The target is the ribonuclease P protein component from Actinomycetota, possibly one domain of it.

Target sequence: MLPPDARLRRPSDFSDVMRRGPGRGRGAAPALVVHARLLPAEPADAPSPLPPVRVGFAVPKAVGGAVVRNLVRRRLRELSRQRLPGWPPGASLVVRALPPAAGAGWDELGAQLDAAAGAALRRASVPRGAGVP

Starting design, a 78-residue minibinder: SEEELQLYMSLFEAAVTRAKVLDGIKEIEELYDKAEEYYEELVKKYEKGELEILEDENGNKYIIIGDNLKFYLDFSNQ

A model of the two together, with the target as the first chain:
């Protein structure tokens, strides 16, 4: 079960991760897409530490009926819970299921989550959207 | 609120549907690039109180995407 403080809960936070802009990246795999927002690294004199990782999930109707969508959501939630220690502080992620998620196995979803989240976070850490000189 | 969270999720799916169905985008990275653009437009309208949410005769809520495509909003608690 995903801890309560690791959930994206606020509608504005959810929307913010999926918008275009600096500090954001997206990674795609066959069964899922990850959107990430990564807060910039803190300078040494910052007054407070970065917030913990937060994760939200979107499993649209294209994936299947309610039973299938609930199963996919539960699998992605647990796979994400297992990966929380490896994701950087200050990250917010939205994991979106695609139709192939309905038939994907546990190990396959985990590998795809790793690939998509890694790409999203790597792209979110590149300062190109911040007007790098 | 849970309803507003589900609205934002539905607005993103509306944006994806517009890019996929109306623009005919097949490549996934291009699809989501365009969807993010449409999502920003929908969210901007919603937050200004300018997004028209309509109801059919059965009380189902929808928005219009593009010129005339109905997209039904999903408020089911999934």
């Amino acid at each position: 079960m995903l801890p309560p403080d690791a959930r994206l809960r606020r509608p504005s936070d959810f929307s913010d991760v999926m918008r275009r802009g600096p500090g954001r990246g997206r990674g795609a795999a066959p069964a899922l897409v990850v959107h990430a927002r990564l807060l910039p690294a803190e300078p040494a004199d910052a007054p407070s530490p970065l917030p913990p990782v937060r994760v939200g999930f979107a499993v649209p109707k294209a994936v299947g009926g309610a039973v299938v969508r609930n199963l996919v959501r539960r699998r992605l939630r647990e796979l994400s819970r297992q990966r929380l220690p490896g994701w950087p502080p200050g990250a917010s992620l939205v994991v979106r299921a695609l139709p192939p998620a309905a038939g994907a196995g546990w190990d396959e979803l985990g590998a795809q989550l790793d690939a998509a989240a890694g790409a999203a976070l790597r792209r979110a850490s590149v300062p190109r959207g911040a007007g790098v000189p | 609120s849970e309803e507003e969270l589900q609205l934002y999720m539905s607005l993103f799916e509306a944006a994806v549907t517009r890019a996929k169905v109306l623009d005919g985008i097949k490549e996934i990275e291009e699809l989501y690039d365009k969807a993010e653009e449409y999502y920003e437009e929908l969210v901007k309208k919603y937050e200004k109180g300018e997004l028209e949410i309509l109801e059919d005769e059965n009380g189902n809520k929808y928005i219009i995407i593009g010129d005339n495509l109905k997209f039904y909003l999903d408020f089911s608690n999934q």

Structures and outcomes alike were computed, not measured: every effect on binding described here comes from how a structure prediction model judged the interface.

## E36D

The starting design served as the first running best. Its Glu36, on the second helix, lay against the target's Arg20 and formed a salt bridge with the target's Arg26. The mutation kept the negative charge but shortened the side chain by one carbon.

Predicted effect: unfavorable for binding, by a plain margin. The running best stayed as it was. The model reached no confident placement for this variant, so the contacts of Asp36 can't be read. The shorter side chain probably reached the target's arginines less well.

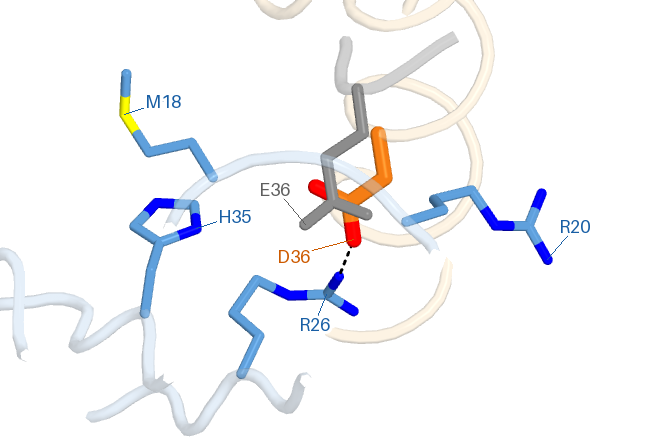
Close-up of E36D, with the old side chain in gray, the new one in orange and the target's Met18, Arg20, Arg26 and His35 in blue. These views use one predicted model apiece and draw its polar contacts as dashes; the description keeps to bonds found in a majority of the models.

## D74T

Asp74 sat in a loop near the binder's C-terminus, where it lay against the target's Lys61 and paired with it in a salt bridge. The mutation put a small, uncharged threonine there.

Predicted binding by the D74T variant trailed that of the running best by a wide margin, and the mutation was dropped. No trustworthy pose came out, so any contacts of Thr74 remain unknown. Losing a negative charge opposite a lysine is the likeliest cost.

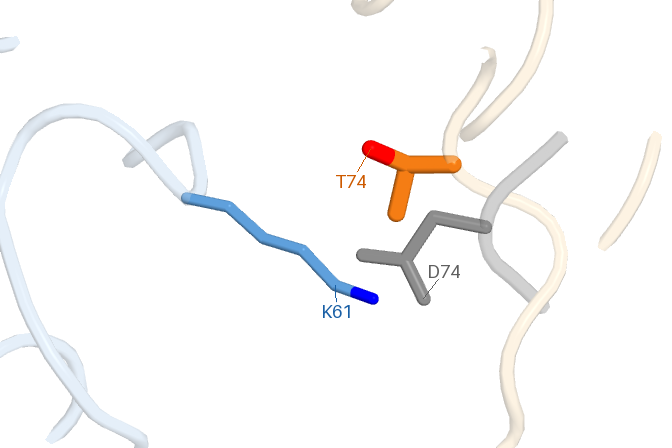
Close-up of D74T beside the target's Lys61.

## F12W, E13D

These neighbors sat on the first helix. Phe12 packed among the target's Met18, His35 and Arg96; Glu13 lay against the target's Pro60 and formed a salt bridge with Arg96. One mutation enlarged the aromatic ring, and the other shortened the acid.

Predicted binding strength for the double variant seemed far lower than for the running best, which was kept. The model could not place the pair with confidence. A bulkier ring and a shorter acid could each have disturbed the contacts around Arg96, and this design can't separate them.

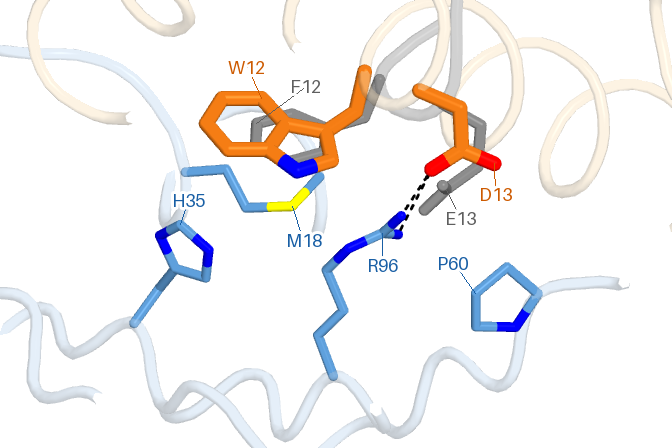
Close-up of F12W and E13D with the target's Met18, His35, Pro60 and Arg96.

## S1L, M9Y

Ser1, at the binder's N-terminus, made only marginal contact with the target's Pro11. Met9, on the first helix, packed against the target's Phe14 and Ala58. The mutations brought in a greasy leucine and a larger, aromatic tyrosine.

Predicted effect of the pair: strongly unfavorable for binding. The running best did not change. With no confident pose, the new contacts are unknown. Met9 had the more substantial contacts to lose, and a rigid ring may fit less easily there than a flexible methionine, but the two changes were never tested apart.

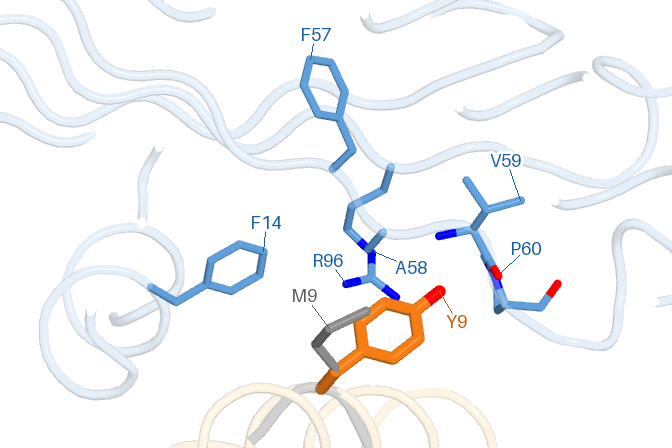
Close-up of M9Y, laid onto the earlier design's pose, with the target's Phe14, Ala58, Arg96, Phe57, Val59 and Pro60.

## E36S, E37P

Both glutamates sat on the second helix, facing target arginines: Glu36 contacted Arg20 and paired with Arg26, while Glu37 formed a salt bridge with Arg20. The mutations replaced them with a small polar serine and a proline.

Predicted binding by this variant trailed that of the running best by a large margin, so neither mutation was carried forward. The model offered no reliable arrangement. Two negative charges were gone from an arginine-rich area, and proline tends to disrupt a helix; either could account for the drop.

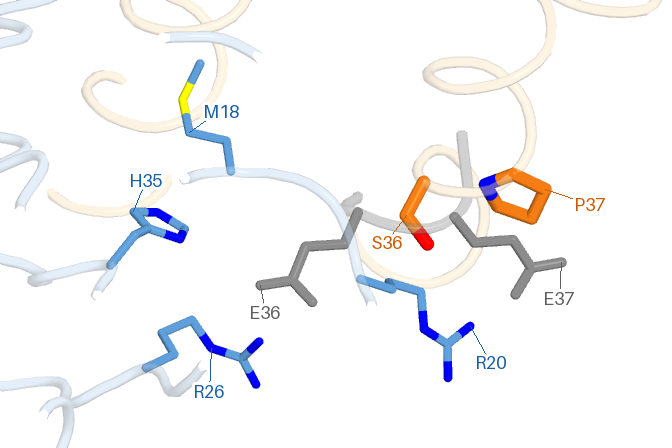
Close-up of E36S and E37P, laid onto the earlier design's pose, with the target's Met18, Arg20, Arg26 and His35.

## Y39F, Y72D

Tyr39, on the second helix, hydrogen-bonded to the target's Ser15 and packed against Ser15 and Met18. Tyr72, on the binder's third strand, had no steady contact with the target. The first mutation removed only a hydroxyl; the second replaced an aromatic ring with a negative charge.

Predicted binding strength for the double variant seemed higher than for the running best, and it became the new running best. Phe39 gave up the hydrogen bond but packed against the target's Phe14 as well as Ser15 and Met18. Asp72 came only marginally near Lys61. Elsewhere, Leu5 gained contact with the target's Arg9 and Phe12 with Phe14, while the salt bridges from Glu40 to Arg19 and from Asp74 to Lys61 were lost, as was Ile28's packing on Ala28. A greasier residue 39 suits its surroundings, but the gain can't be assigned to either mutation alone.

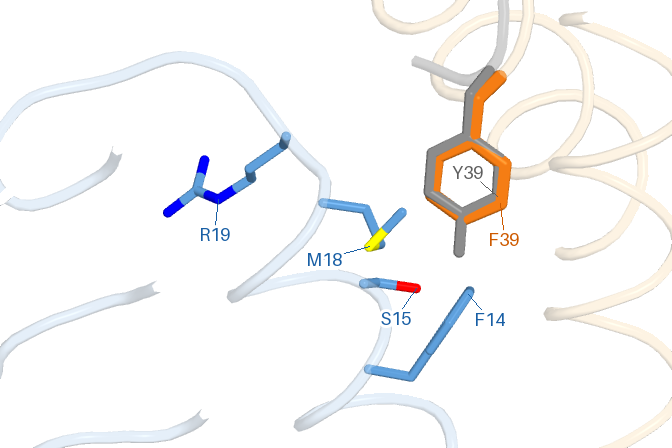
Close-up of Y39F with the target's Phe14, Ser15, Met18 and Arg19.

## L5E, Q78R

Leu5, on the first helix, packed against the target's Arg9, Pro11 and Phe14. Gln78, the binder's last residue, lightly touched the target's Asn70 and Arg73. The mutations introduced a negative charge at the first position and a positive one at the second.

Predicted effect: unfavorable for binding, and heavily so. The running best stood. No confident pose was available to show the new contacts. A charged side chain is a poor match for Pro11 and Phe14, and an added arginine would sit near the target's own Arg73; the shares of blame are unknown.

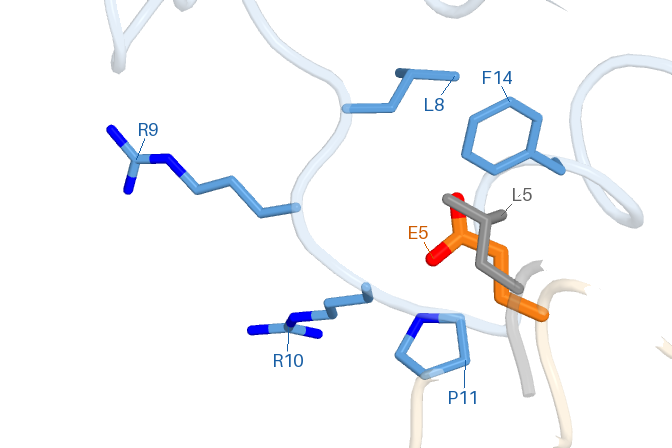
Close-up of L5E with the target's Leu8, Arg9, Arg10, Pro11 and Phe14.

## L5E, F12Y

Here L5E came with a different partner. Leu5 still packed on the target's Arg9, Pro11 and Phe14, and Phe12 now packed against Phe14, Met18, His35 and Arg96. F12Y added a hydroxyl to that ring.

Predicted binding by the variant fell far short of the running best, and both mutations were set aside. Once more the model gave no dependable placement. The loss of a greasy side chain beside Pro11 and Phe14 would fit both designs containing L5E, though neither tested it alone.

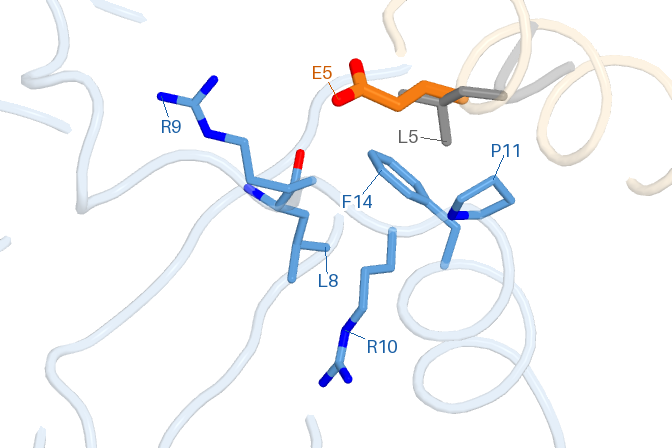
Close-up of L5E, from the design that also carried F12Y, with the target's Leu8, Arg9, Arg10, Pro11 and Phe14.

## E4Q, E13Q

Glu4 and Glu13 both sat on the first helix. Glu4 packed on the target's Pro11; Glu13 lay against Pro60 and paired with Arg96. Each mutation kept the approximate size of the side chain and removed its charge.

Predicted binding strength for the double variant seemed far lower than for the running best, which remained in place. The new glutamines could not be placed confidently. Glu13 had a charge partner to lose, which makes its neutralization a plausible cause, but E4Q can't be excluded.

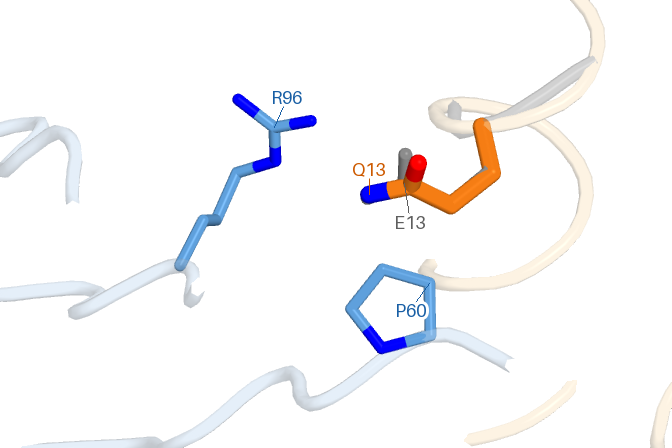
Close-up of E13Q, laid onto the earlier design's pose, with the target's Pro60 and Arg96.

## D74N

In the running best, Asp74 still lay against the target's Lys61, though without the earlier salt bridge. The mutation swapped its carboxylate for an amide of nearly the same size.

Predicted effect: neutral for binding. The mutation was not carried forward. Asn74 kept the packing on Lys61, which probably explains the small consequence: with no salt bridge in place, there was less for the lost charge to cost.

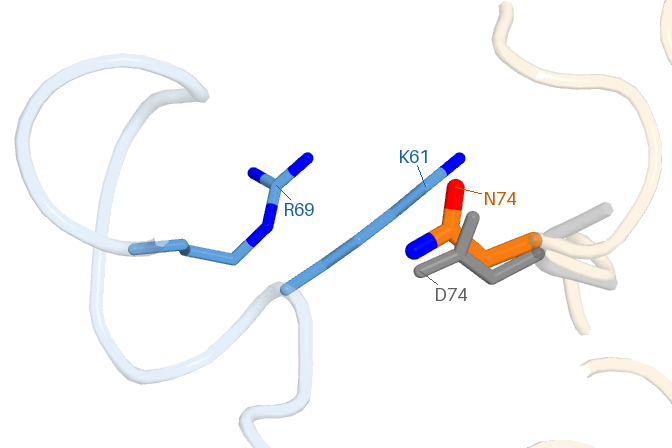
Close-up of D74N with the target's Lys61 and Arg69.

## D23E, I28Q

Asp23, late in the first helix, had no steady contact with the target. Ile28, on the second helix, only grazed the target's Ala28. One mutation lengthened an acid; the other replaced a greasy side chain with a polar one.

Predicted binding by the double variant surpassed that of the running best, and it took over that role. The direct contacts hardly moved: Glu23 still touched nothing steadily, and Gln28 still only grazed Ala28. They don't explain the gain, nor show which mutation brought it.

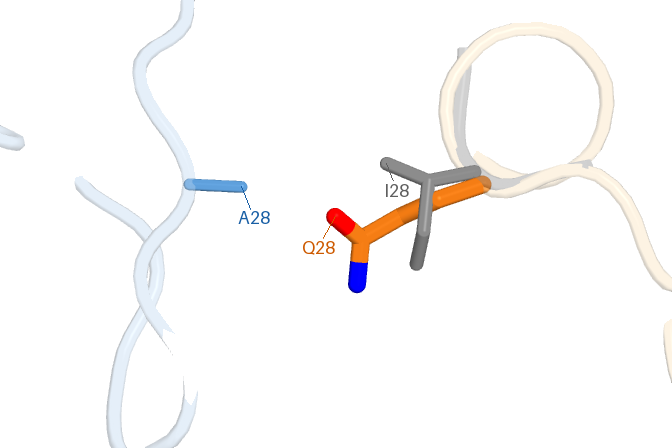
Close-up of I28Q beside the target's Ala28.

## E37D

Glu37, on the second helix, now made only slight contact with the target's Arg20. The mutation shortened it by one carbon and kept its charge.

Predicted binding strength for the E37D variant seemed level with the running best, which was retained. Asp37 formed a salt bridge with Arg20, and the binder's Asp33 also packed on and paired with that arginine. These extra charge contacts brought no predicted benefit, perhaps because this region was already rich in acids.

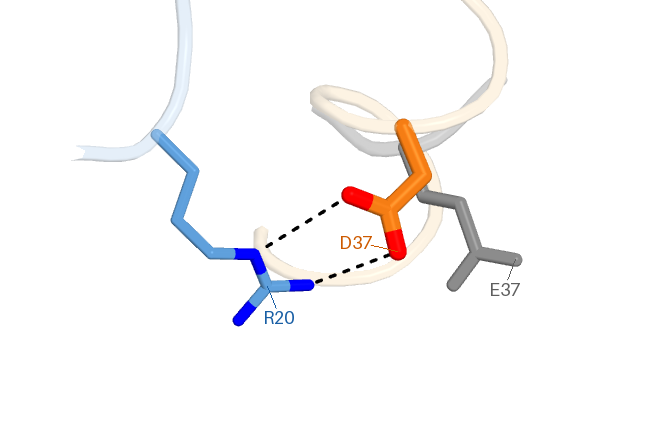
Close-up of E37D beside the target's Arg20.

## E36N, E37D

This design joined E37D to a change at its neighbor. Glu36 formed a salt bridge with the target's Arg26, and Glu37 barely met Arg20. E36N removed a charge and shortened the side chain.

Predicted effect: very unfavorable for binding. The running best was unchanged. The model found no confident pose. Because E37D alone had been neutral on the same background, the drop points to E36N, probably through the lost charge opposite Arg26.

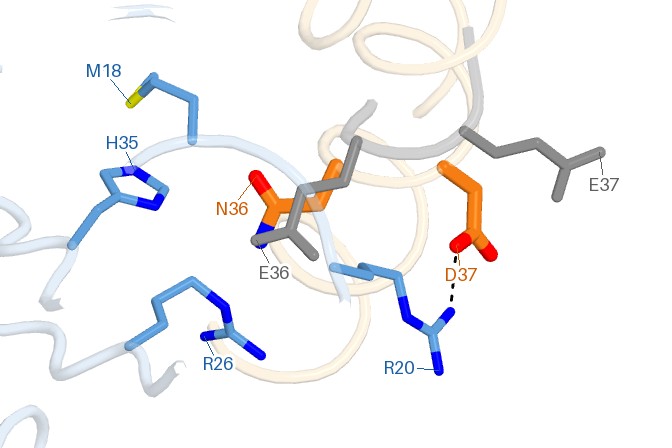
Close-up of E36N and E37D with the target's Met18, Arg20, Arg26 and His35.

## E4D, M9I

On the first helix, Glu4 packed on the target's Pro11, and Met9 on Phe14 and Ala58. The mutations shortened the acid and exchanged a flexible greasy side chain for a branched one.

Predicted binding by the double variant trailed that of the running best by a plain margin, so neither change was kept. Asp4 still packed on Pro11, and Ile9 on Phe14 and Ala58. The listed contacts therefore don't explain the loss; a subtler difference in shape is possible.

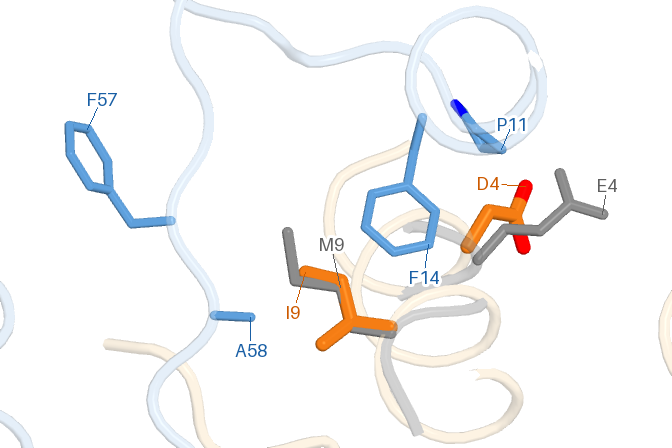
Close-up of M9I and E4D with the target's Pro11, Phe14, Phe57 and Ala58.

## E37G

Glu37, with its slight contact to the target's Arg20, was replaced by glycine, which has no side chain at all.

Predicted binding strength for the E37G variant seemed level with the running best, and the mutation was not adopted. Gly37 had no steady contact. Around it, the binder's Met9 gained packing on Phe57, Tyr32 on His35, and Asp33 a salt bridge with Arg20, while Tyr8 lost its contact with Ser15. The original side chain probably contributed little.

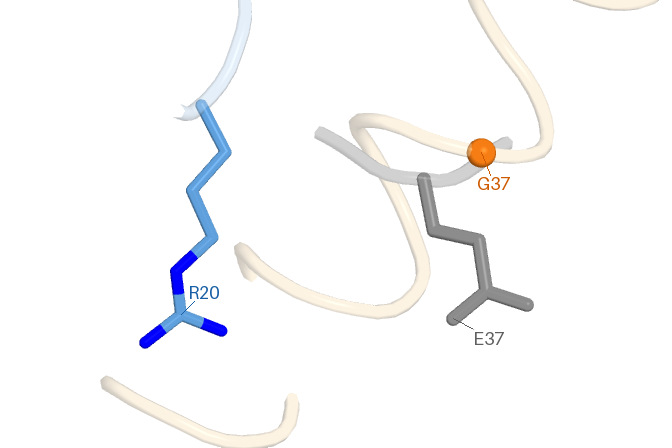
Close-up of E37G beside the target's Arg20.

## E29Y

Glu29, on the second helix, met the target's Arg26 twice: through a backbone hydrogen bond and through a side-chain salt bridge. The mutation replaced the acid with a large aromatic residue.

Predicted effect: unfavorable for binding, by a wide margin. The running best held. Tyr29 kept the backbone hydrogen bond and packed on Arg26, but the salt bridge was gone. Packing apparently didn't make up for the missing negative charge.

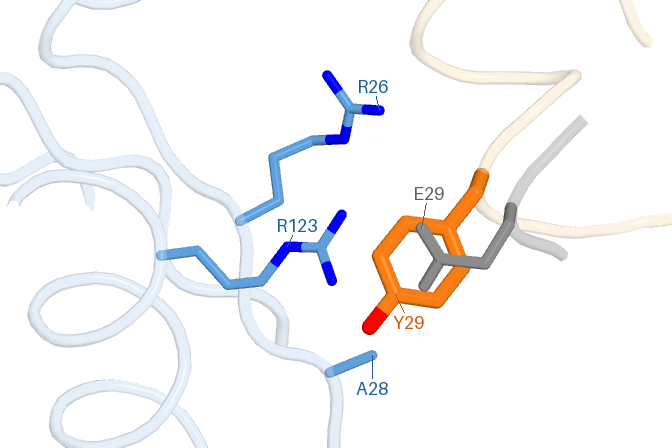
Close-up of E29Y with the target's Arg26, Ala28 and Arg123.

## Y32D

Tyr32, one turn along the same helix, packed against the target's Arg26 and Val33 and hydrogen-bonded to Arg96. The mutation traded its ring for a short acid.

Predicted binding by the Y32D variant surpassed that of the running best, and it became the new one. Asp32 packed on Arg26 and formed salt bridges with both Arg26 and Arg96. The binder's Gln28 gained packing on Val33 and Leu98, while Glu13 lost its salt bridge with Arg96. A negative charge between two arginines is the likely advantage.

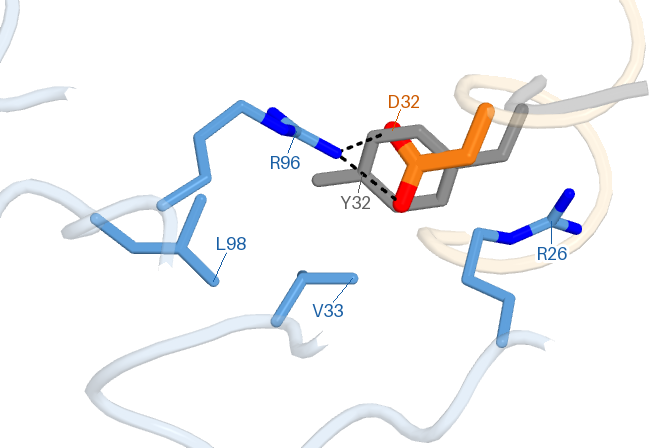
Close-up of Y32D with the target's Arg26, Val33, Arg96 and Leu98.

## Y8H

Tyr8, on the first helix, packed against the target's Pro11, Phe14 and Ser15. The mutation put in histidine, a smaller and more polar ring.

Predicted binding strength for the Y8H variant seemed far lower than for the running best, which was kept. His8 still packed on Pro11 and Phe14 but no longer on Ser15. That lost contact alone is a weak explanation, since E37G had lost it too at no predicted cost; the poorer match of a polar ring to Pro11 and Phe14 may matter more.

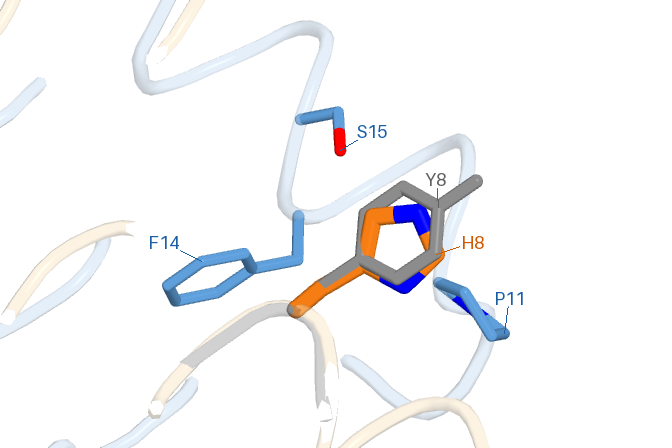
Close-up of Y8H with the target's Pro11, Phe14 and Ser15.

## The overall best

The best design overall was the one that Y32D completed, carrying Y39F, Y72D, D23E, I28Q and Y32D. Its predicted binding was far better than the starting design's.

Final design: SEEELQLYMSLFEAAVTRAKVLEGIKEQEELDDKAEEYFEELVKKYEKGELEILEDENGNKYIIIGDNLKFDLDFSNQ

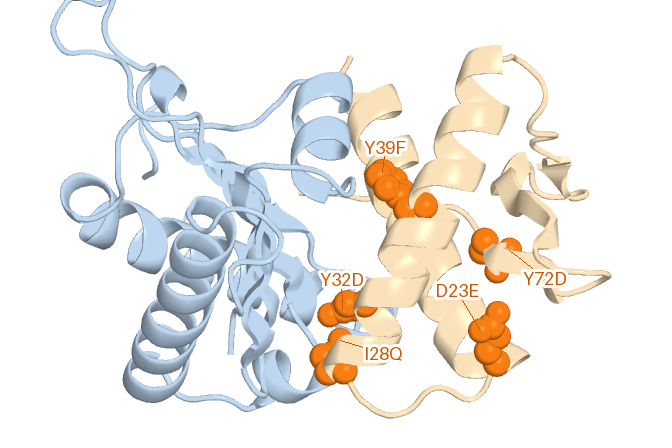
The whole final complex, with the target in pale blue, the binder in pale orange and the side chains that differ from the start as orange spheres.

## What this target wants from a binder

The predictions favor two kinds of surface. Against the target's arginines, the binder's second helix should present acids: Glu29, Asp32 and Glu36. Tyrosine failed at 29, aspartate beat tyrosine at 32, and at 36 even aspartate fell short of glutamate. Position 37 is permissive, as aspartate and glycine were both neutral; proline there failed only alongside E36S.

Against Pro11, Phe14 and Met18, the predictions favor greasy or aromatic side chains: Leu5, Tyr8, Met9, Phe12 and Phe39. Only Tyr8 was tested alone. Glutamate at 5 failed with two different partners, and the changes at 9 and 12 also came in pairs, as did the favorable Y39F. Glu4 and Glu13 are best left alone, with the same doubt.

Near Lys61, Asp74 could become asparagine without predicted cost, but threonine did badly on the earlier background. What to avoid, then, is removing acids that face arginines, placing charge against the greasy patch, and assuming that a preserved contact means preserved binding.